Side-chain replacements in a nanobody against a YafO family toxin

The target is a YafO family toxin from a type II toxin-antitoxin system of Rhodoferax sp., possibly a single domain of the protein: MKVHVTSQLSAQLLAVSQHAESVLVRKFTEWKSGPDDGHYWFSQNKRGDDCLLFHVHLIPNNEPAARREWDRLWRGPPVRPWRRRSDRYLLYADGKRHGYLLIALLEDPGAHDLWQPLNRKMLEDFVVVADNFDFNGSVP

The starting binder is a nanobody of 116 residues: EVQLVESGGGQVETGGSLRLSCQASGSMSNPDLFAWFRQRPGKEREFVATIGPSGRPITYGSSVKGRFTISRDNAKSTVYLQMNSLKPEDTAVYYCYAVKGDRKSWGQGTQVTVSS

Structure prediction before any mutation:
């Protein structure tokens, strides 16, 4: 499984640590190698298979109450019908034979604002990145 | 040799505005990516914003979203950071960062001081 990272996300992760990118790639690979709801860092995927741009809720970083609920749901019975949710997103693309592309990390709070009409242009920009990766493997 | 030069730092009161500039030159002209980072006193370096080659995509750090605006002018090979509604916690050295192909470069930094 090949996992690529955009230059913009690589730059963002530099502020976290020199290892942050490799850790994120490893955790993403672990998640995609198992059940969709089987990883502590990632919730269940919100988009269908025909979506060019995927997002997934990440373990909360800046919201302690959200993190406590995330941990409670993770430890809970496997038959619970709801998913862990956060206001922290990883945007990515599934390029099939090209592998995966990690596009952007929207830190908490405020990742949900991506869906507001005033952010339509930003969303379209990420969709273009995902579309190009799907068609030709381009990693910006 | 220095290929990224920041300017526009200074002192401003809470609620004020500043505009930072960073010009890329030589082999770093019109990079694939510009970014701004900052280092607050006693803190680790922090991501502020990034911008792609055509002026998009743009991503902001959560602490500056809604207050800061990144933009670029490719005719001048320059990135800007418009900082509005400044707070004392925005006091930091601000660093320009750029990527072109395999090359990565940092500016020397410009001090921003926000007084109460």
């Amino acid at each position: 499984m090949k996992v690529h990272v955009t230059s913009q996300l690589s730059a963002q992760l530099l502020a976290v640590s020199q290892h942050a990118e490799s850790v994120l790639v490893r955790k993403f690979t672990e998640w995609k190698s198992g059940p969709d709801d089987g990883h502590y860092w990632f919730s269940q995927n919100k988009r269908g298979d025909d979506c060019l741009l995927f997002h997934v809720h990440l373990i909360p970083n800046n919201e302690p109450a959200a993190r406590r609920e995330w941990d409670r749901l993770w430890r809970g019975p496997p038959v619970r019908p709801w998913r862990r949710r956060s206001d922290r997103y990883l945007l990515y693309a599934d390029g099939k034979r090209h592998g995966y592309l990690l596009i952007a990390l929207l830190e908490d709070p405020g990742a949900h604002d991506l869906w507001q009409p005033l952010n339509r242009k930003m969303l379209e920009d990420f969709v273009v990145v995902a579309d190009n990766f799907d068609f030709n493997g381009s990693v910006p | 040799e220095v290929q990224l030069v920041e300017s526009g730092g200074g002192q401003v009161e809470t609620g004020g505005s500043l505009r930072l500039s960073c010009q890329a030159s030589g082999s770093m002209s019109n990079p694939d990516l510009f970014a701004w980072f900052r280092q607050r006193p006693g803190k680790e370096r922090e991501f502020v914003a990034t911008i792609g080659p055509s002026g998009r995509p743009i991503t902001y750090g959560s602490s500056v979203k809604g207050r800061f605006t990144i933009s670029r002018d490719n005719a001048k090979s320059t990135v800007y950071l418009q900082m509005n509604s400044l707070k004392p916690e925005d006091t930091a050295v601000y660093y320009c960062y750029a990527v072109k192909g395999d090359r990565k470069s940092w500016g020397q930094g410009t001090q921003v001081t926000v007084s109460s």

The site on the target includes a helix bearing S7, Q8, A11, Q12, L14 and A15, a stretch from A104 to D113, and a helix bearing K121, D125, F126 and V129. The nanobody meets the first helix with L33, F37, F47, T50 and Y97, the middle stretch with S62 and K65, and the later helix with R56 and P57. Numbering runs sequentially along each chain and follows no antibody scheme.

All structures and binding changes here are a prediction model's estimates, not measurements. Each variant is built on and compared with the template, meaning the best design so far.

What does I51L do, given that the binder's I51 in CDR2 only grazes target Q8? Predicted affinity rises, and the variant becomes the template. L51 makes the same marginal contact with Q8, so the contacts do not explain the gain.

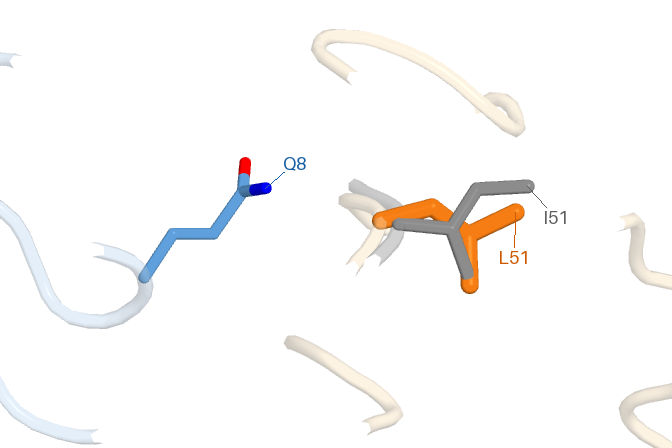
I51L is shown beside target Q8, with the old side chain in gray, the new one in orange and the target in blue. Only one of the repeated predictions is pictured each time, with dashes for its possible hydrogen bonds; a bond that most other predictions lack is treated as absent in the text.

The binder's P53, also in CDR2, has no consistent contact with the target; how does P53A fare? It scores far below the template, and the model cannot place it on the target with confidence. Proline restricts the backbone, so it may hold the loop in a shape that its contacting neighbors need.

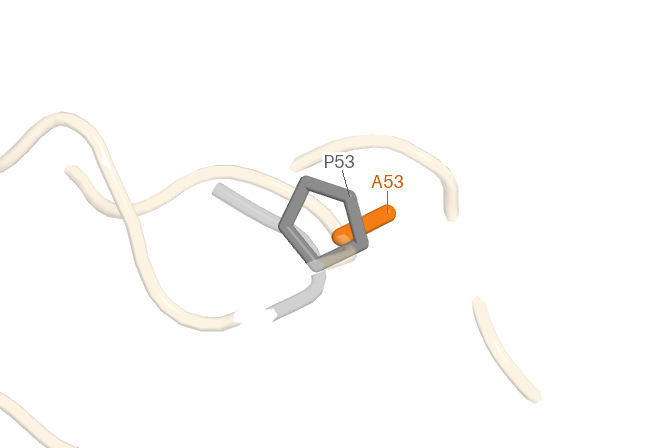
P53A is shown with no target residue near enough to draw.

In CDR1, L33 rests against target S7 and Q8. What follows from L33N? Predicted affinity falls steeply, and no reliable binding arrangement emerges. Although serine and glutamine are polar, their carbon atoms offer a packing surface, which the more polar asparagine probably covers less well than leucine.

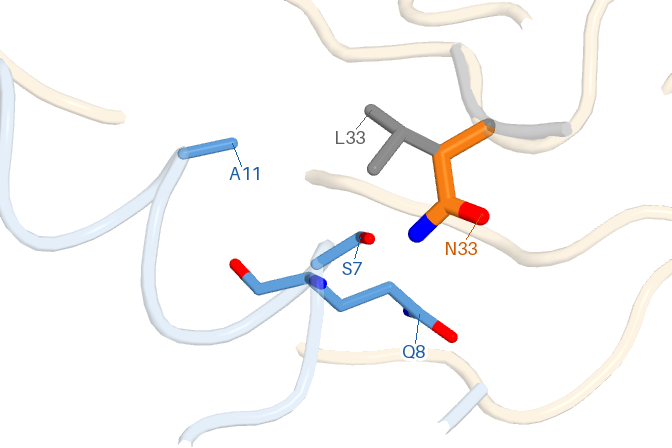
L33N is laid onto the template's pose beside target S7, Q8 and A11.

What happens with Y97W, at a CDR3 position where tyrosine lies against target A11 and L14? The replacement is predicted to weaken binding greatly, leaving the nanobody's placement uncertain. Tryptophan is still aromatic, but its broader double ring may not fit this hydrophobic patch, and it lacks the tyrosine hydroxyl.

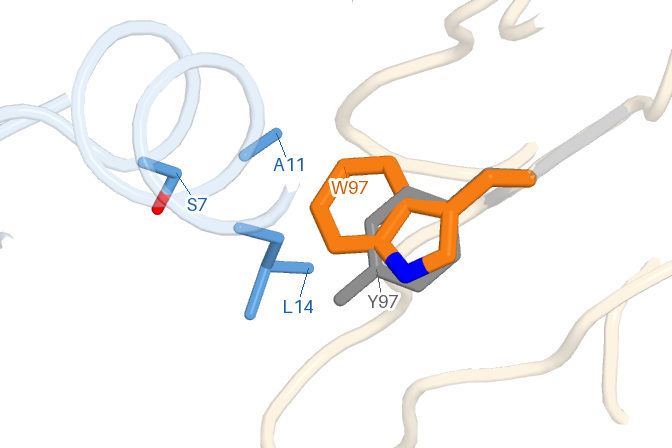
Y97W is overlaid on the template's pose near target S7, A11 and L14.

R56 in CDR2 forms a salt bridge with target D125 and also lies against the like-charged target K121. How does R56H compare? It scores far below the template and yields no dependable complex. Histidine is shorter and mostly neutral, so any relief from repulsion by K121 is probably outweighed by the loss of arginine's reach and its attraction to D125.

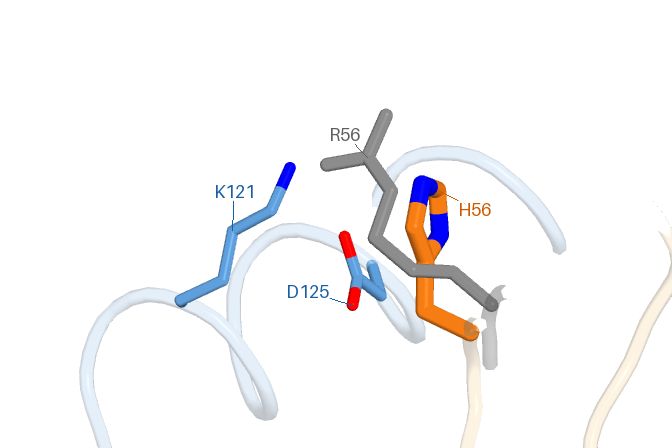
R56H is shown with target K121 and D125.

How does L33G affect a binder whose leucine at this position contacts target S7 and Q8? Predicted affinity falls sharply, with no trustworthy placement from which to read new contacts. Glycine presumably leaves that part of the helix uncovered and may also loosen CDR1.

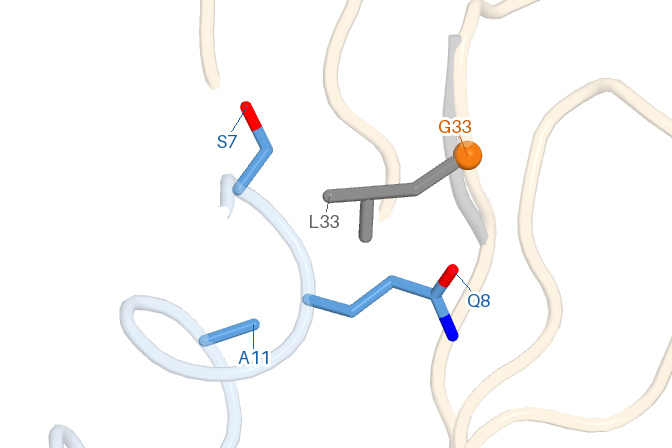
L33G is superimposed on the template's pose with target S7, Q8 and A11.

The template's L51 only brushes target Q8, so what is the effect of L51G? It is predicted to weaken binding severely, and the model settles on no convincing complex. This position commonly faces into the body of a nanobody, so a bulky side chain may support CDR2 from beneath even while doing little at the interface.

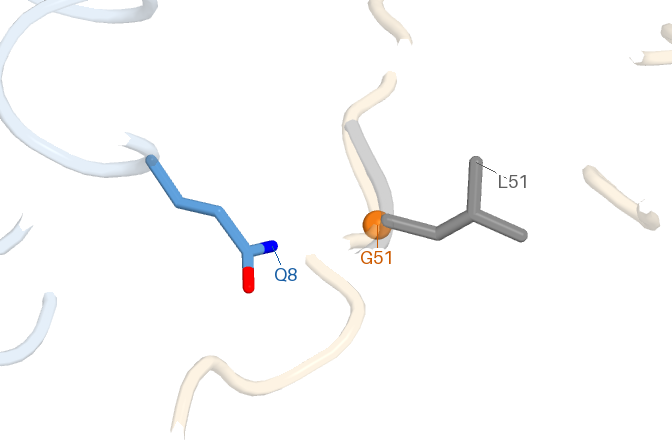
L51G is laid onto the template's pose next to target Q8.

T50 in CDR2 sits against target Q8. What does T50A bring? The variant scores far below the template, and its position on the target is unresolved. Alanine lacks both the hydroxyl and the branching methyl of threonine, either of which could help to seat Q8.

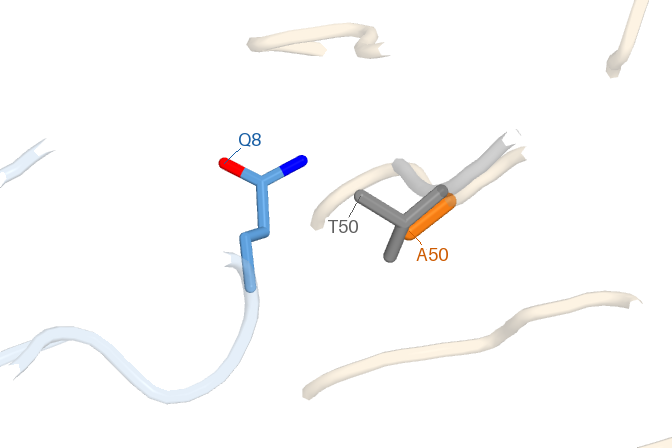
T50A is shown beside target Q8.

What comes of P57L, where the CDR2 proline touches target D125 and F126 and hydrogen bonds through its backbone to target Q8? Predicted affinity falls a long way. L57 contacts target Q8, D125, F126 and V129, and the binder's R56 is no longer close to target K121, but the backbone hydrogen bond is gone. Wider contact apparently cannot make up for the backbone geometry that proline provides.

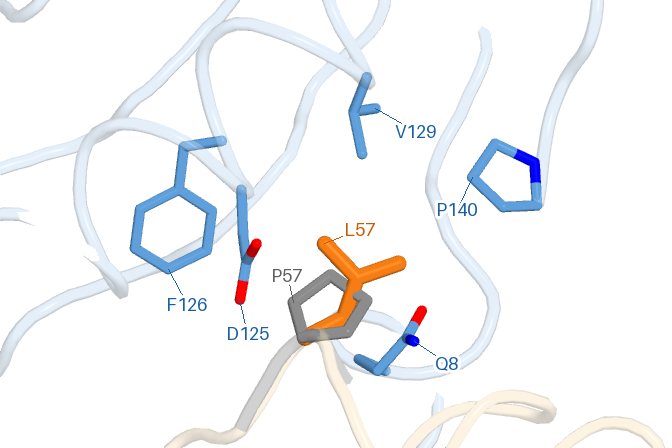
P57L is shown among target Q8, D125, F126, V129 and P140.

With the binder's L33 lying against target S7 and Q8, what does L33I do? It is predicted to strengthen binding greatly, and the template now carries I33 along with L51. I33 touches the same two target residues, so the contacts alone do not account for the difference. Isoleucine branches closer to the backbone, which may give a snugger fit or a steadier CDR1.

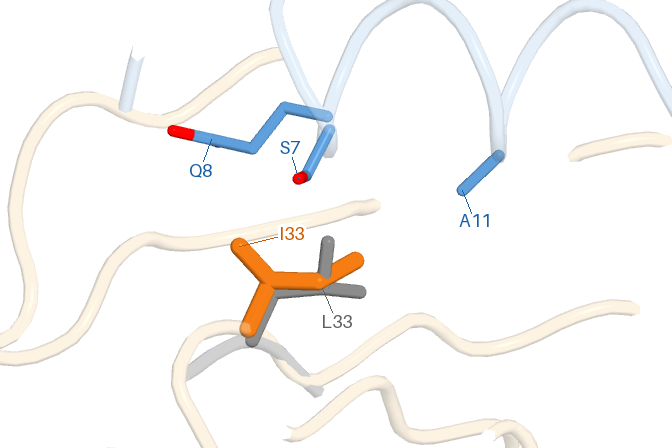
L33I is shown with target S7, Q8 and A11.

G52 in CDR2 skims target Q8, while the binder's Y97 contacts target A11 and L14. How does G52Y+Y97W fare? It scores far below the template and cannot be positioned reliably. Y97W was damaging alone and may be enough to explain this. Tyrosine could also crowd the space around position 52, but the pair does not isolate that effect.

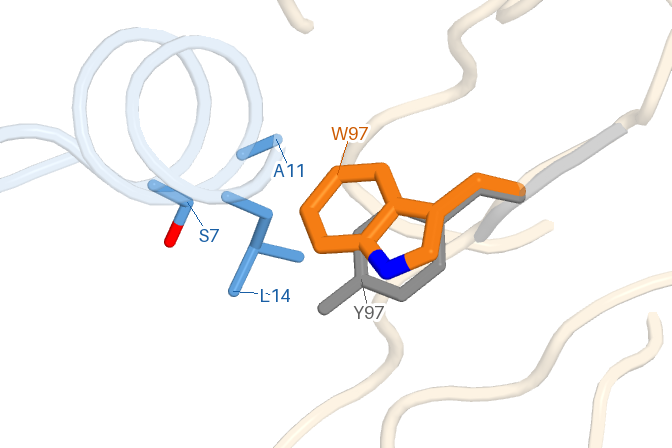
Y97W is shown near target S7, A11 and L14, with the variant laid onto the template's pose.

What results from I33L+R56N, when the binder's I33 touches target S7 and Q8, and its R56 lies against target K121 and pairs with target D125? Predicted affinity falls heavily. L33 contacts target S7, Q8 and A11, while N56 still touches D125 but cannot form a salt bridge. Both replacements plausibly contribute, since one undoes an earlier gain and the other removes a charge pair.

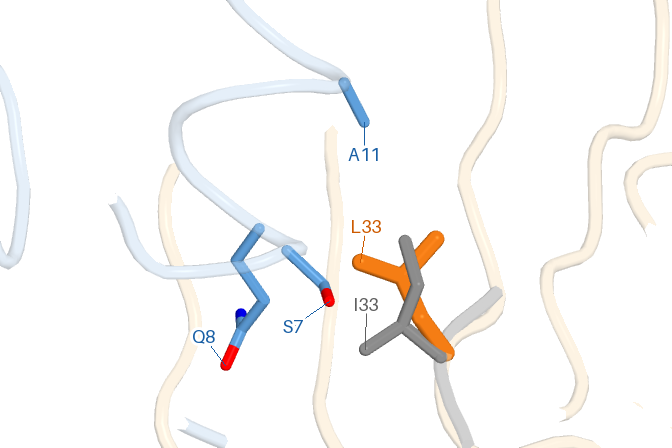
The I33L replacement of this pair is shown with target S7, Q8 and A11.

In the template, L51 grazes target Q8, and P57 contacts target Q8 and F126 while keeping its backbone hydrogen bond. What does L51I+P57F do? The pair is predicted to weaken binding substantially. I51 still grazes Q8, and F57 retains the hydrogen bond while touching target Q8, I103, A104 and F126.

Elsewhere, the binder's T50 and S62 gain hydrogen bonds to target Q8 and N62 respectively. Its K65 switches from the backbone of target G110 to that of P109, and its R56 is no longer near target K121. These scattered changes suggest that the large ring shifts the nanobody into a less favorable seat, although neither replacement is tested alone here.

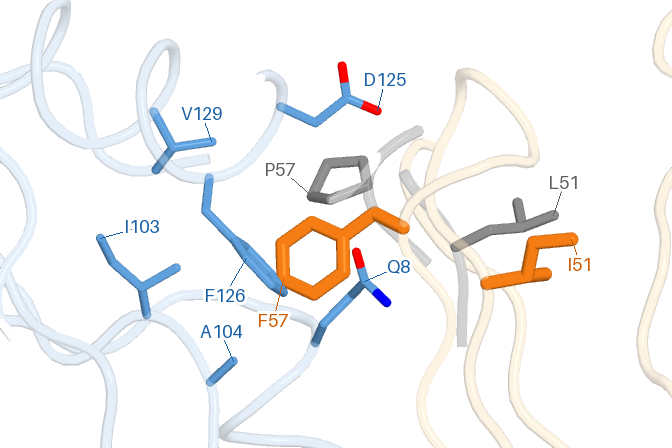
L51I+P57F is shown with target Q8, I103, A104, D125, F126 and V129.

M28 in CDR1 makes no lasting contact with the target, and the binder's L51 only brushes target Q8. How does M28I+L51I compare? It scores above the template and takes its place, so I28, I33 and I51 are carried forward. I28 has no regular target partner and I51 still only brushes Q8, leaving the gain unexplained by contacts. Because leucine was preferred at 51 earlier, an effect of I28 on the shape of CDR1 is plausible, but no variant separates the two.

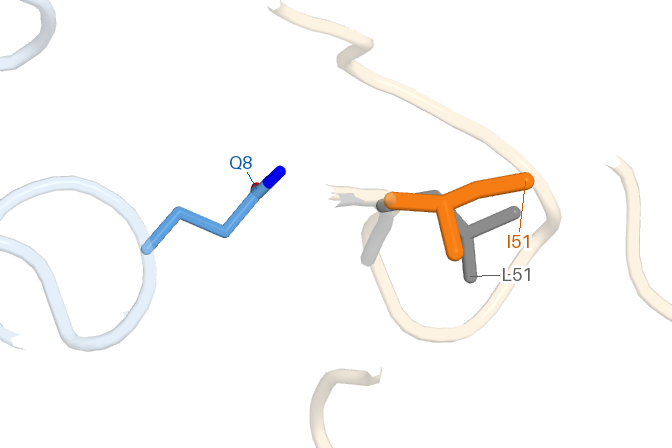
The L51I replacement of this pair is shown beside target Q8.

On this template, where I33 still meets target S7 and Q8, what does I33L do alone? Predicted affinity falls markedly. L33 keeps both contacts, but the binder's P57 trades its packing against target Q8 and V129 for target D125, and its K65 loses a salt bridge that the template makes with target D113. The shape of residue 33 thus seems to influence how distant parts of the interface sit.

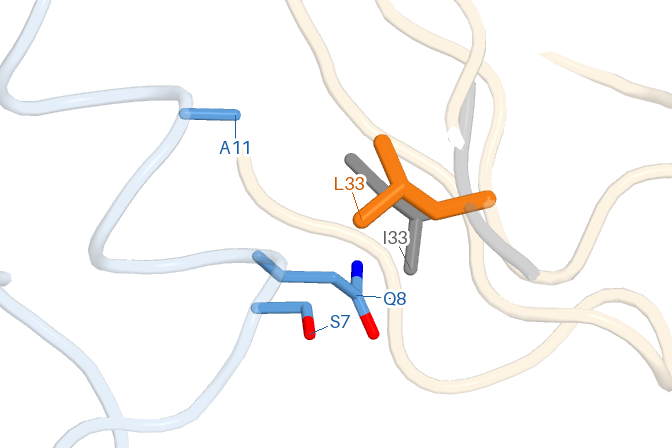
I33L is shown with target S7, Q8 and A11.

What about I33R, which exchanges the binder's isoleucine against target S7 and Q8 for a long, charged side chain? It scores far below the template, with no credible bound arrangement. Arginine is probably too long and too costly to strip of water here, where neither S7 nor Q8 offers an opposite charge.

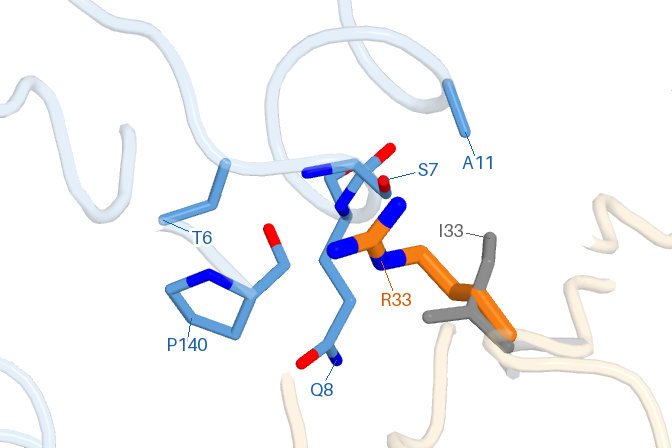
I33R is overlaid on the template's pose near target T6, S7, Q8, A11 and P140.

The template's P57 nestles against target Q8, F126 and V129, with its backbone hydrogen bonded to Q8. What follows from P57K? The replacement is predicted to weaken binding greatly, and the modelled complex is too uncertain to interpret. A charge beside F126 and V129 is likely unfavorable, but variants with leucine or phenylalanine here also lose ground, which points to the missing proline ring as a shared cause.

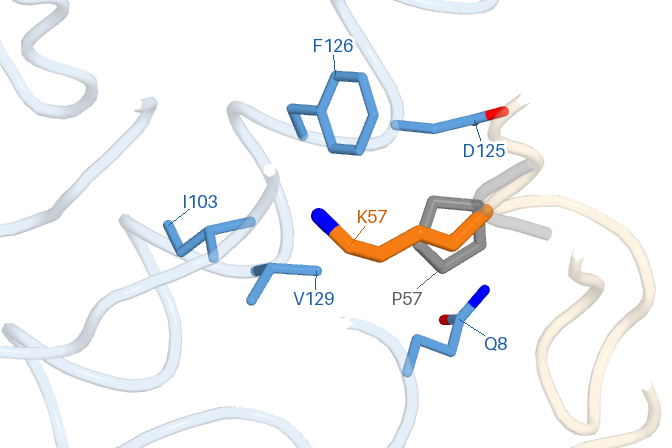
P57K is laid onto the template's pose among target Q8, I103, D125, F126 and V129.

The best design overall is the template produced by M28I+L51I: EVQLVESGGGQVETGGSLRLSCQASGSISNPDIFAWFRQRPGKEREFVATIGPSGRPITYGSSVKGRFTISRDNAKSTVYLQMNSLKPEDTAVYYCYAVKGDRKSWGQGTQVTVSS

Since position 51 has returned to isoleucine, this design differs from the start only by M28I+L33I. Its predicted affinity is far above that of the starting nanobody, and its interface is modelled with confidence.

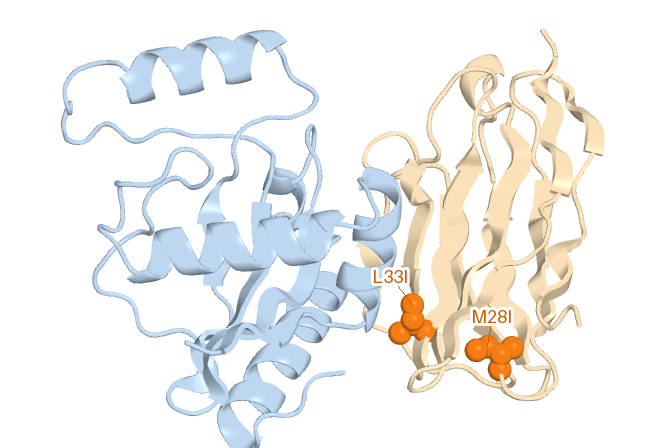
The whole final complex is shown with the target in pale blue, the binder in pale orange and the side chains changed by M28I+L33I as orange spheres.

Against this target, the predictions favor a binder that fits closely around target Q8, using isoleucine at 33, threonine at 50 and proline at 57. I33 also covers target S7, while P57 hydrogen bonds to Q8 through its backbone and reaches target F126 and V129. Tyrosine is favored at binder position 97, against target A11 and L14. So is arginine at 56, beside target D125, although the final model shows that pair in contact without the earlier salt bridge.

Framework residues complete the modelled interface, though no variant tests them. The binder's F37 lies against target L14 and A15, and its F47 against target Q12. Its S62 touches target E107 and hydrogen bonds to the backbone of target D108, while its K65 bonds to the backbone of target G110 and pairs with target D113.

Away from the main contacts, the predictions favor keeping the binder's P53 and an isoleucine or leucine at 51, with I28 as a possible help. They disfavor leucine, asparagine, glycine or arginine at 33, trimming the side chains at 50 or 51, tryptophan at 97, and giving up R56 or P57, even for a residue that touches more of the target.